User: A lysine in a tight turn marks this site on the bacterial pyruvate dehydrogenase E2 component, dihydrolipoamide acetyltransferase. How does my nanobody meet it?

Target: MAEELRIPKIGMSATEMTLNEWMVGDGERVEVGDIIYTVETDKTTVEIEAQVAGTIRPTGVEGEVYPVGALVGTIE

Starting nanobody: QVQLQESGGGLVQPGGSLRLSCAASGFSIDDYLMSWVRQAPGEGREWVSAILIELGLLYYADSVKGRFTIARDNVKNTLYLLMDSLKSDDTAVYYCARNNNDDVDNLEGAIWGQGTQVTVSS

Predicted complex (target, then binder):
């Protein structure tokens, strides 16, 4: 079962964020606790740690704006 | 019973580094959004960084991104702020806080420590 990677909710007012950077490439293995991608608003950058080990499959595009909850990749 | 105690502040030269600690008691830091907030003399409080350990989310204000790192030691129930490349405008009292909600930009009702002074000499 793949673990979904979704744009996180970071407050009551934030509805969308920019996917800033993938820290790992498609097909790379990640471990729990690895920083896998970052998102940003106009004042805040959020780093996301992997919650499971597996192979990362990014689908979100760096520099693009996504709504909260949008699927941007998986860990298989 | 719930307490936060900061330590690790001091006087440092520009470009220097410090590690702040926040020892928590009476609750587990794993269960709450935890924040670092600073206050320079004569100014309002400025949110700096936060961590939501349960979801693996590490938050940084743009003013500190790339220079500061939030970290934790769950065994010691302790939050850290690793500060590198310090600048004179980082001079402030630094507070650890337990947020009362999961909104990083809302510190209403938060539990606060006493603060630790960081001074970056010019």
């Amino acid at each position: 079962m793949a673990e979904e990677l979704r744009i996180p909710k970071i407050g009551m007012s934030a509805t969308e964020m920019t996917l800033n950077e993938w820290m790992v490439g498609d097909g790379e293995r990640v471990e729990v606790g690895d920083i896998i991608y970052t998102v940003e608003t106009d004042k805040t950058t959020v780093e996301i740690e992997a919650q499971v080990a597996g192979t990362i499959r990014p689908t979100g595009v760096e520099g693009e704006v996504y709504p909260v909850g949008a699927l941007v990749g998986t860990i298989e | 019973q719930v307490q936060l105690q900061e330590s690790g502040g001091g006087l440092v030269q520009p470009g220097g580094s410090l590690r702040l600690s926040c020892a928590a008691s009476g609750f587990s830091i794993d269960d709450y959004l935890m924040s670092w907030v600073r206050q320079a003399p004569g100014e309002g409080r400025e949110w700096v960084s936060a961590i939501l350990i349960e979801l693996g989310l590490l938050y940084y204000a743009d003013s500190v991104k790339g220079r500061f790192t939030i970290a934790r030691d769950n065994v010691k129930n302790t939050l850290y702020l690793l500060m590198d490349s310090l600048k004179s405008d980082d001079t402030a009292v630094y507070y650890c806080a337990r947020n009362n909600n999961d909104d990083v930009d809302n510190l209403e009702g938060a539990i606060w420590g006493q603060g630790t002074q960081v001074t970056v000499s010019s």

Reply: All structures and binding effects here are computed from a model's assessment of the interface, not measured. Numbering is sequential along each chain, without an antibody scheme.

The binder's Gly56, Leu58 and Tyr60 pair backbone to backbone with a target strand at Glu49, Glu47 and Thr45. Binder Asp62 meets that lysine, Lys43, while CDR3 reaches the target loop from Ile10 to Met12.

User: For round one, would D30T make a stronger or weaker binder?

Reply: Stronger, by prediction, so it becomes the baseline. Neither aspartate nor threonine at this CDR1 position keeps a contact with the target, leaving the gain unexplained.

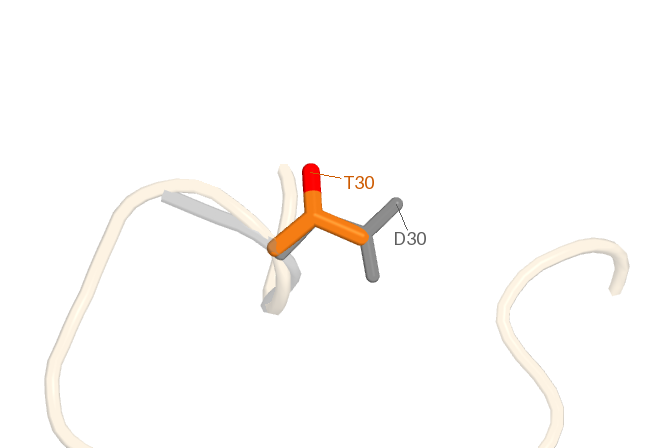
D30T is shown with no target residue near enough to draw; close-ups use gray for old side chains, orange for new ones and blue for the target. In every panel, a dashed line is a polar contact in that particular model; the text follows the consensus of the predictions, so the two can differ.

User: Is it true that E54G would leave binding unaffected?

Reply: Yes, predicted binding is essentially unaffected, and the baseline stays. This CDR2 position only grazes target Gln51 either way, suggesting the glutamate contributes little.

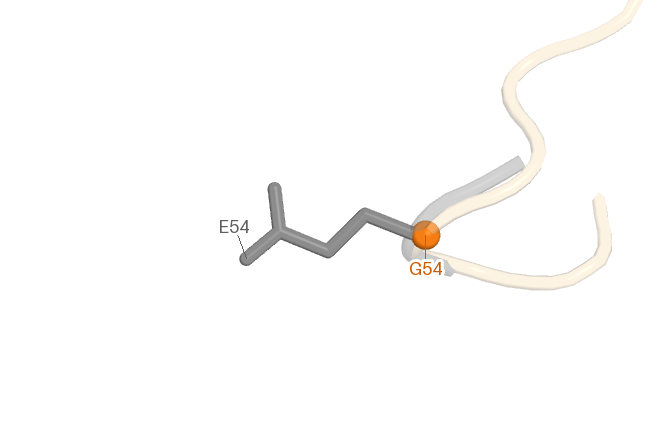
E54G is shown, with no target residue in drawing range.

User: I only have budget for improvements. Does L57V with L58K, V104I and D105G qualify?

Reply: It doesn't; predicted binding falls sharply. In CDR2, Leu57 rests against target Pro8 and Val46, whereas the shorter valine meets Ile48. Binder Lys58 keeps the backbone pairing and adds a salt bridge to target Glu49. In CDR3, Ile104 sits more snugly on target Ile10, and position 105 stays unengaged. Losing the leucines' packing may outweigh the additions, but no mutation is isolated.

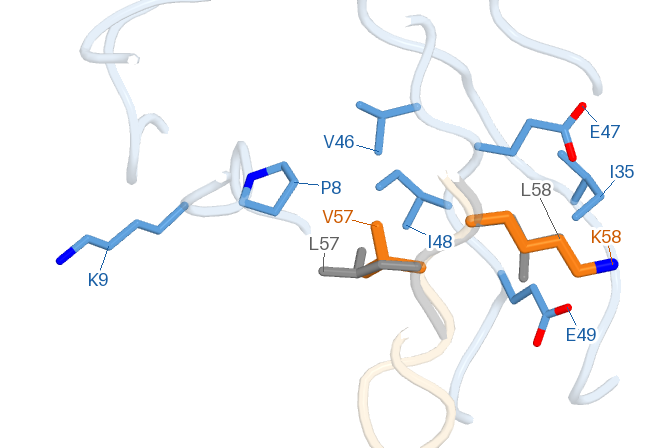
L57V and L58K are shown with target Pro8, Val46, Glu47, Ile48 and Glu49.

User: Would L55V, G56M, Y59R and D103A together strengthen or weaken binding?

Reply: Weaken it greatly, in the prediction. The baseline's Gly56 bonds to target Glu49, its Tyr59 lies against target Ile10, Thr44 and Val46, and its Asp103 bonds to the target's Met12 backbone. The variant cannot be placed reliably, so its contacts are unknown. Charged arginine may suit the tyrosine's largely nonpolar patch poorly.

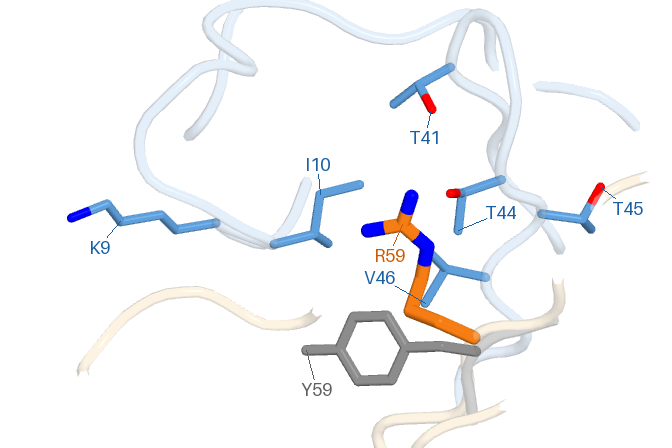
Y59R is overlaid on the earlier pose beside target Ile10, Thr44 and Val46.

User: Would G56Y alone leave binding unchanged?

Reply: No, binding is expected to drop. Binder Tyr56 retains glycine's backbone bond to target Glu49 and adds packing against Glu49 and Gln51, but binder Asp103 loses its packing on target Gly11. Accommodating a ring here may disturb the fit elsewhere.

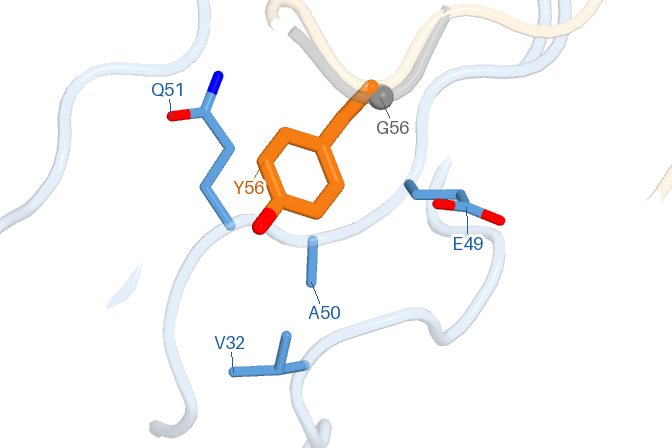
G56Y is shown with target Val32, Glu49, Ala50 and Gln51.

User: Does G56V with D103Y earn a place in my budget?

Reply: No, computed binding is far weaker. The baseline's Gly56 holds the target strand and its Asp103 holds the Met12 loop; with both replaced, no dependable pose emerges. Extra bulk at either anchor could be responsible.

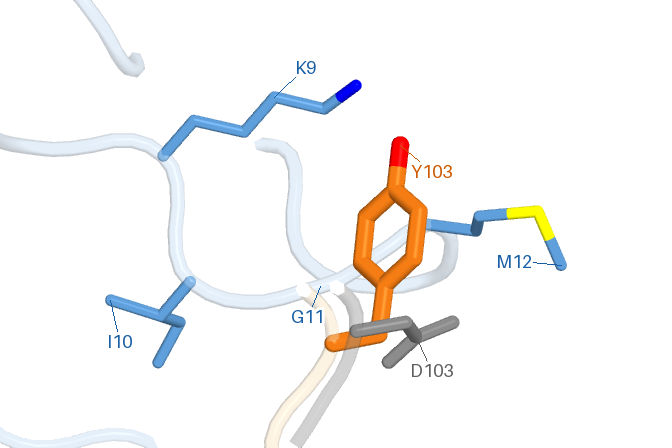
D103Y is overlaid on the earlier pose beside target Ile10, Gly11 and Met12.

User: If E54G, L55I, V104P and L107F were made, would you call the result stronger or weaker?

Reply: Stronger, as modelled, and all four enter the baseline. Binder positions 54 and 55 still brush target Gln51, 104 still brushes target Ile10, and 107 has no lasting contact. The novelty is a hydrogen bond from binder Tyr59 to the target's Ile10 backbone. Proline may help by stiffening CDR3, though this round cannot assign credit.

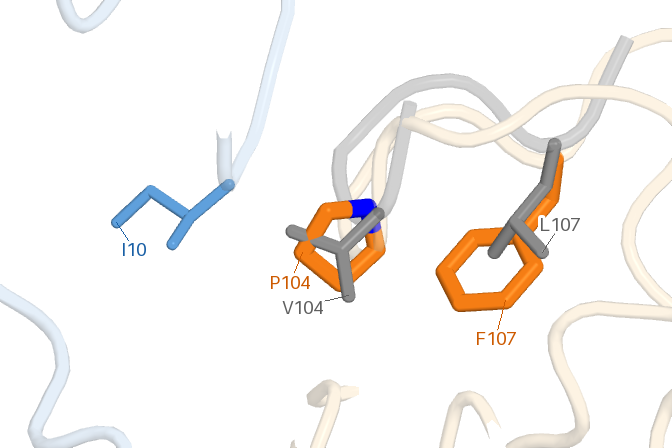
V104P and L107F are shown with target Ile10.

User: Is binding indifferent to G54S, I55L, N99H and F107L together?

Reply: Essentially yes, by prediction, so the baseline stands. Binder Ser54 gains a backbone hydrogen bond with target Gln51, which position 55 still skims, while 99 and 107 remain unengaged. Binder Tyr59 loses its bond to target Ile10, so gain and loss may cancel.

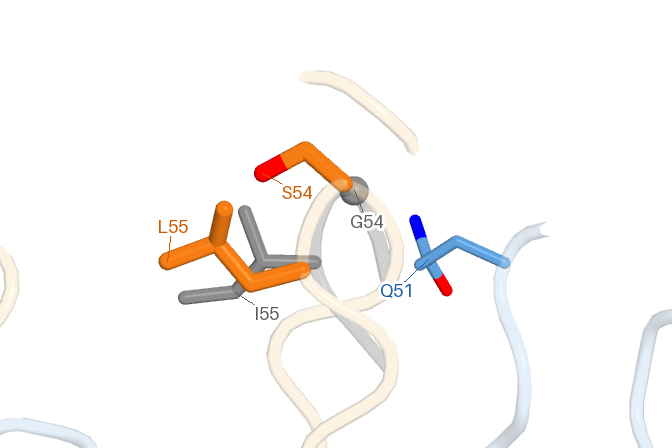
G54S and I55L are shown with target Gln51.

User: Does L58Y with D102S qualify as an improvement?

Reply: It doesn't; predicted binding goes down steeply. Binder Tyr58 keeps leucine's backbone bond to target Glu47 and packing on Glu49, adding contact with Ile35 and a hydrogen bond to Glu49. CDR3 position 102 skims target Ile10 and Gly11 as before. These richer contacts don't explain the loss.

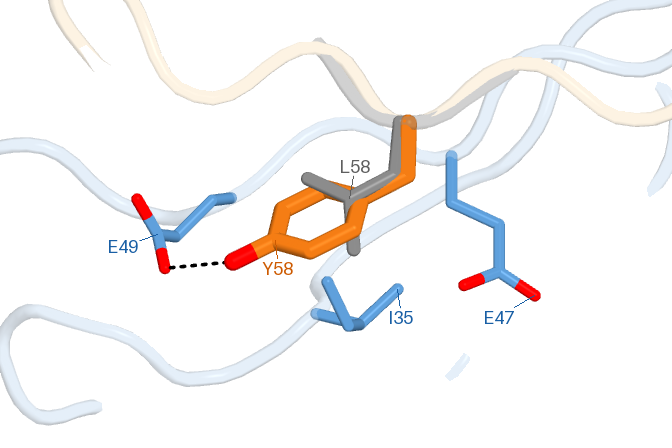
L58Y is shown with target Ile35, Glu47 and Glu49.

User: Stronger or weaker with T30D, L52S, I55F and P104V?

Reply: Much weaker, in the model. The baseline's Thr30 and Leu52 have no stable target contact, and its Ile55 and Pro104 only light ones, yet the variant has no trustworthy placement. Two mutations undo changes from favorable rounds, and the others may reshape CDR2, but their effects cannot be separated.

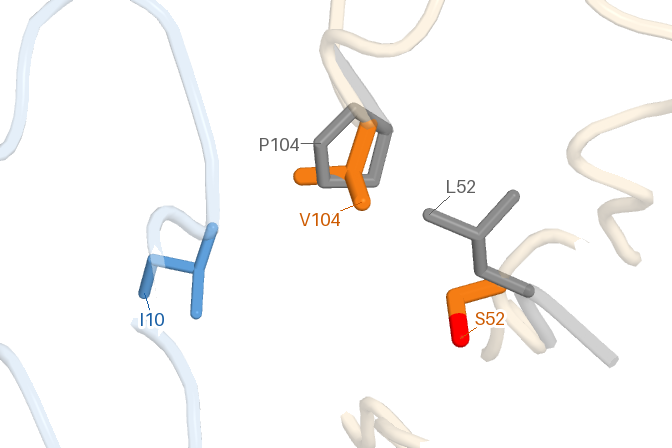
P104V and L52S are overlaid on the earlier pose with target Ile10.

User: Would L58K with D102N leave binding as it is?

Reply: No, a large drop is predicted. Binder Lys58 keeps the backbone pairing but trades packing on target Glu49 for a salt bridge. Position 102 loses its light touch on the target loop, and binder Tyr59 its bond to target Ile10. Every round replacing Leu58 so far fares badly, hinting that leucine's shape matters more than complementary charge, though other mutations always accompany it.

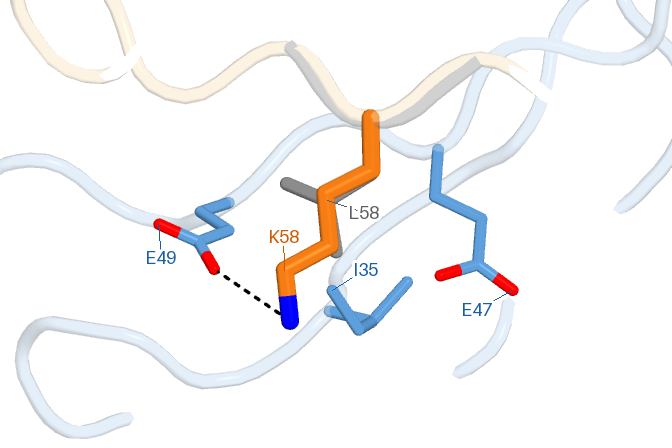
L58K is shown with target Ile35, Glu47 and Glu49.

User: Is N106D with A110T worth my budget?

Reply: It is; predicted binding goes up, and both join the baseline. Neither CDR3 position holds a target contact before or after. The effect may be indirect, perhaps through loop shape: in this new baseline, binder Pro104 and Asp105 lie against target Met12.

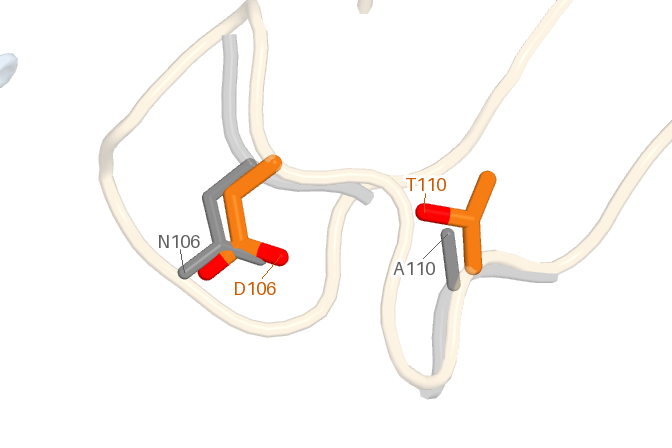
N106D and A110T are shown, with no target residue close enough to draw.

User: Would you call I55F alone stronger or weaker?

Reply: Far weaker, by prediction. The baseline's Ile55 now makes a backbone hydrogen bond with target Gln51, which phenylalanine merely grazes. Binder Asp62 gains a backbone bond to target Lys43, but binder Tyr59, Tyr60 and Asp103 lose hydrogen bonds to target Ile10, Thr44 and Met12, respectively. The ring seems to shift the whole interface.

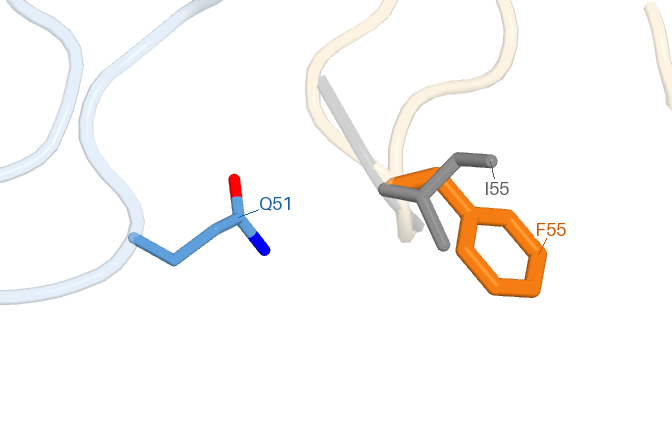
I55F is shown with target Gln51.

User: Is it true that Y59F would make no difference?

Reply: No, modelled binding drops. Binder Phe59 still covers target Ile10 and Val46 and also meets Thr44, but lacks the hydroxyl to bond with the Ile10 backbone. Binder Tyr60 and Asp103 also lose their bonds to target Thr44 and Met12, suggesting that the hydroxyl helps align its surroundings.

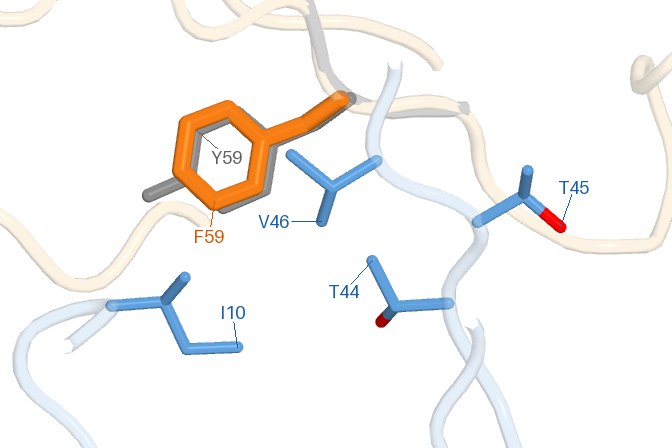
Y59F is shown with target Ile10, Thr44, Thr45 and Val46.

User: If I only pay for gains, does I55Y with G56H qualify?

Reply: It doesn't; expected binding falls a long way. Binder His56 keeps the backbone pairing, adds a hydrogen bond to target Glu49 and presses against Glu49 and Gln51. However, binder Tyr55 loses isoleucine's bond to Gln51, and the same Tyr59, Tyr60 and Asp103 bonds disappear as with I55F. Crowding in CDR2 is a plausible cause.

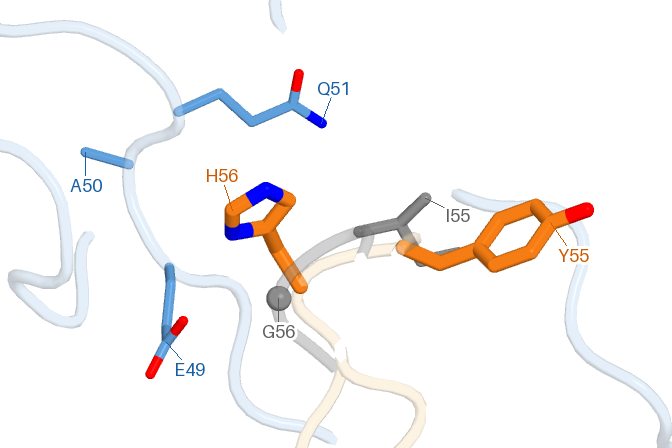
I55Y and G56H are shown with target Glu49, Ala50 and Gln51.

User: Would I55A, N99H, N100E and T110A give a stronger or weaker binder?

Reply: Weaker, as computed. Binder Ala55 gives up the bond to target Gln51, while the three CDR3 positions remain without lasting contacts. Binder Tyr59 and Tyr60 lose their bonds to target Ile10 and Thr44, and binder Pro104 slips off target Met12. Alanine may be too small at 55, though the CDR3 mutations could also matter.

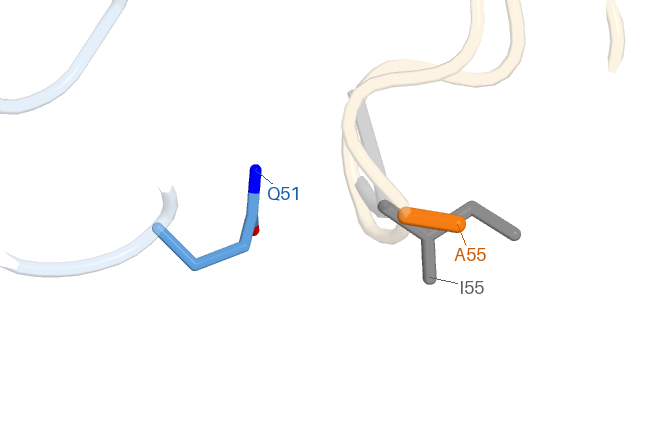
I55A is shown with target Gln51.

User: Would binding be unaffected by D105F?

Reply: No, it is predicted to fall sharply. Binder Asp105 rests on target Met12, whereas phenylalanine lies against Lys43 and Thr44. Binder Pro104 also leaves Met12, and binder Tyr59 loses its bond to target Ile10. The ring may draw CDR3 away from the methionine's loop.

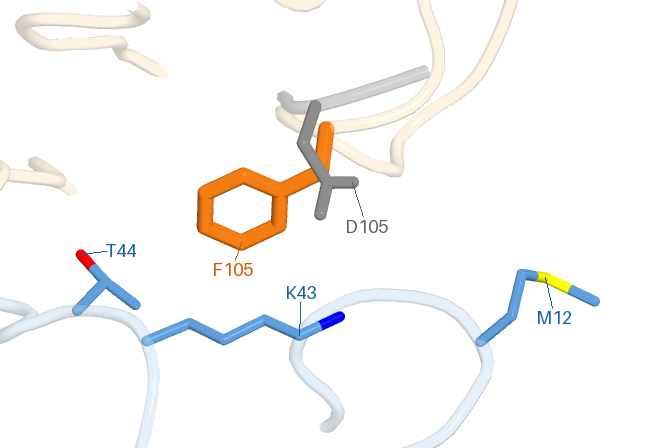
D105F is shown with target Met12, Lys43 and Thr44.

User: Which design comes out best overall?

Reply: The one carrying D30T, E54G, L55I, V104P, N106D, L107F and A110T. Its predicted binding is far better than the starting design's, with a confidently modelled interface.

Final nanobody: QVQLQESGGGLVQPGGSLRLSCAASGFSITDYLMSWVRQAPGEGREWVSAILIGIGLLYYADSVKGRFTIARDNVKNTLYLLMDSLKSDDTAVYYCARNNNDDPDDFEGTIWGQGTQVTVSS

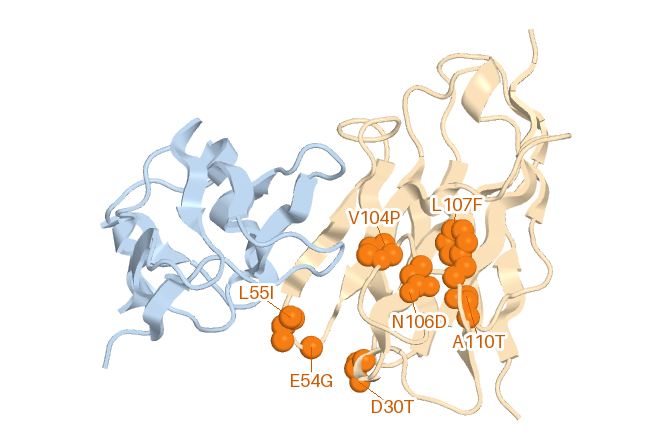
The final complex shows the target in pale blue and the binder in pale orange, with side chains that differ from the start as orange spheres.

User: What does this target want from a binder?

Reply: The predictions favor backbone pairing with the target strand through binder Gly56, Leu58 and Tyr60, flanked by salt bridges from binder Lys65 and Arg72 to target Glu40 and Glu49. In CDR2, they favor isoleucine or leucine at 55, glycine at 56, and tyrosine at 59 for both its ring and its hydroxyl. Leucines at 57 and 58 also look preferable, though that rests on combined mutations.

In CDR3, the favored design holds the target's Met12 loop with Asp103, Pro104 and Asp105, of which only Asp105 is tested alone. The predictions argue against aromatic rings at binder positions 55, 56 and 105, and against adding a local contact at the expense of the hydrogen bonds spread across the interface.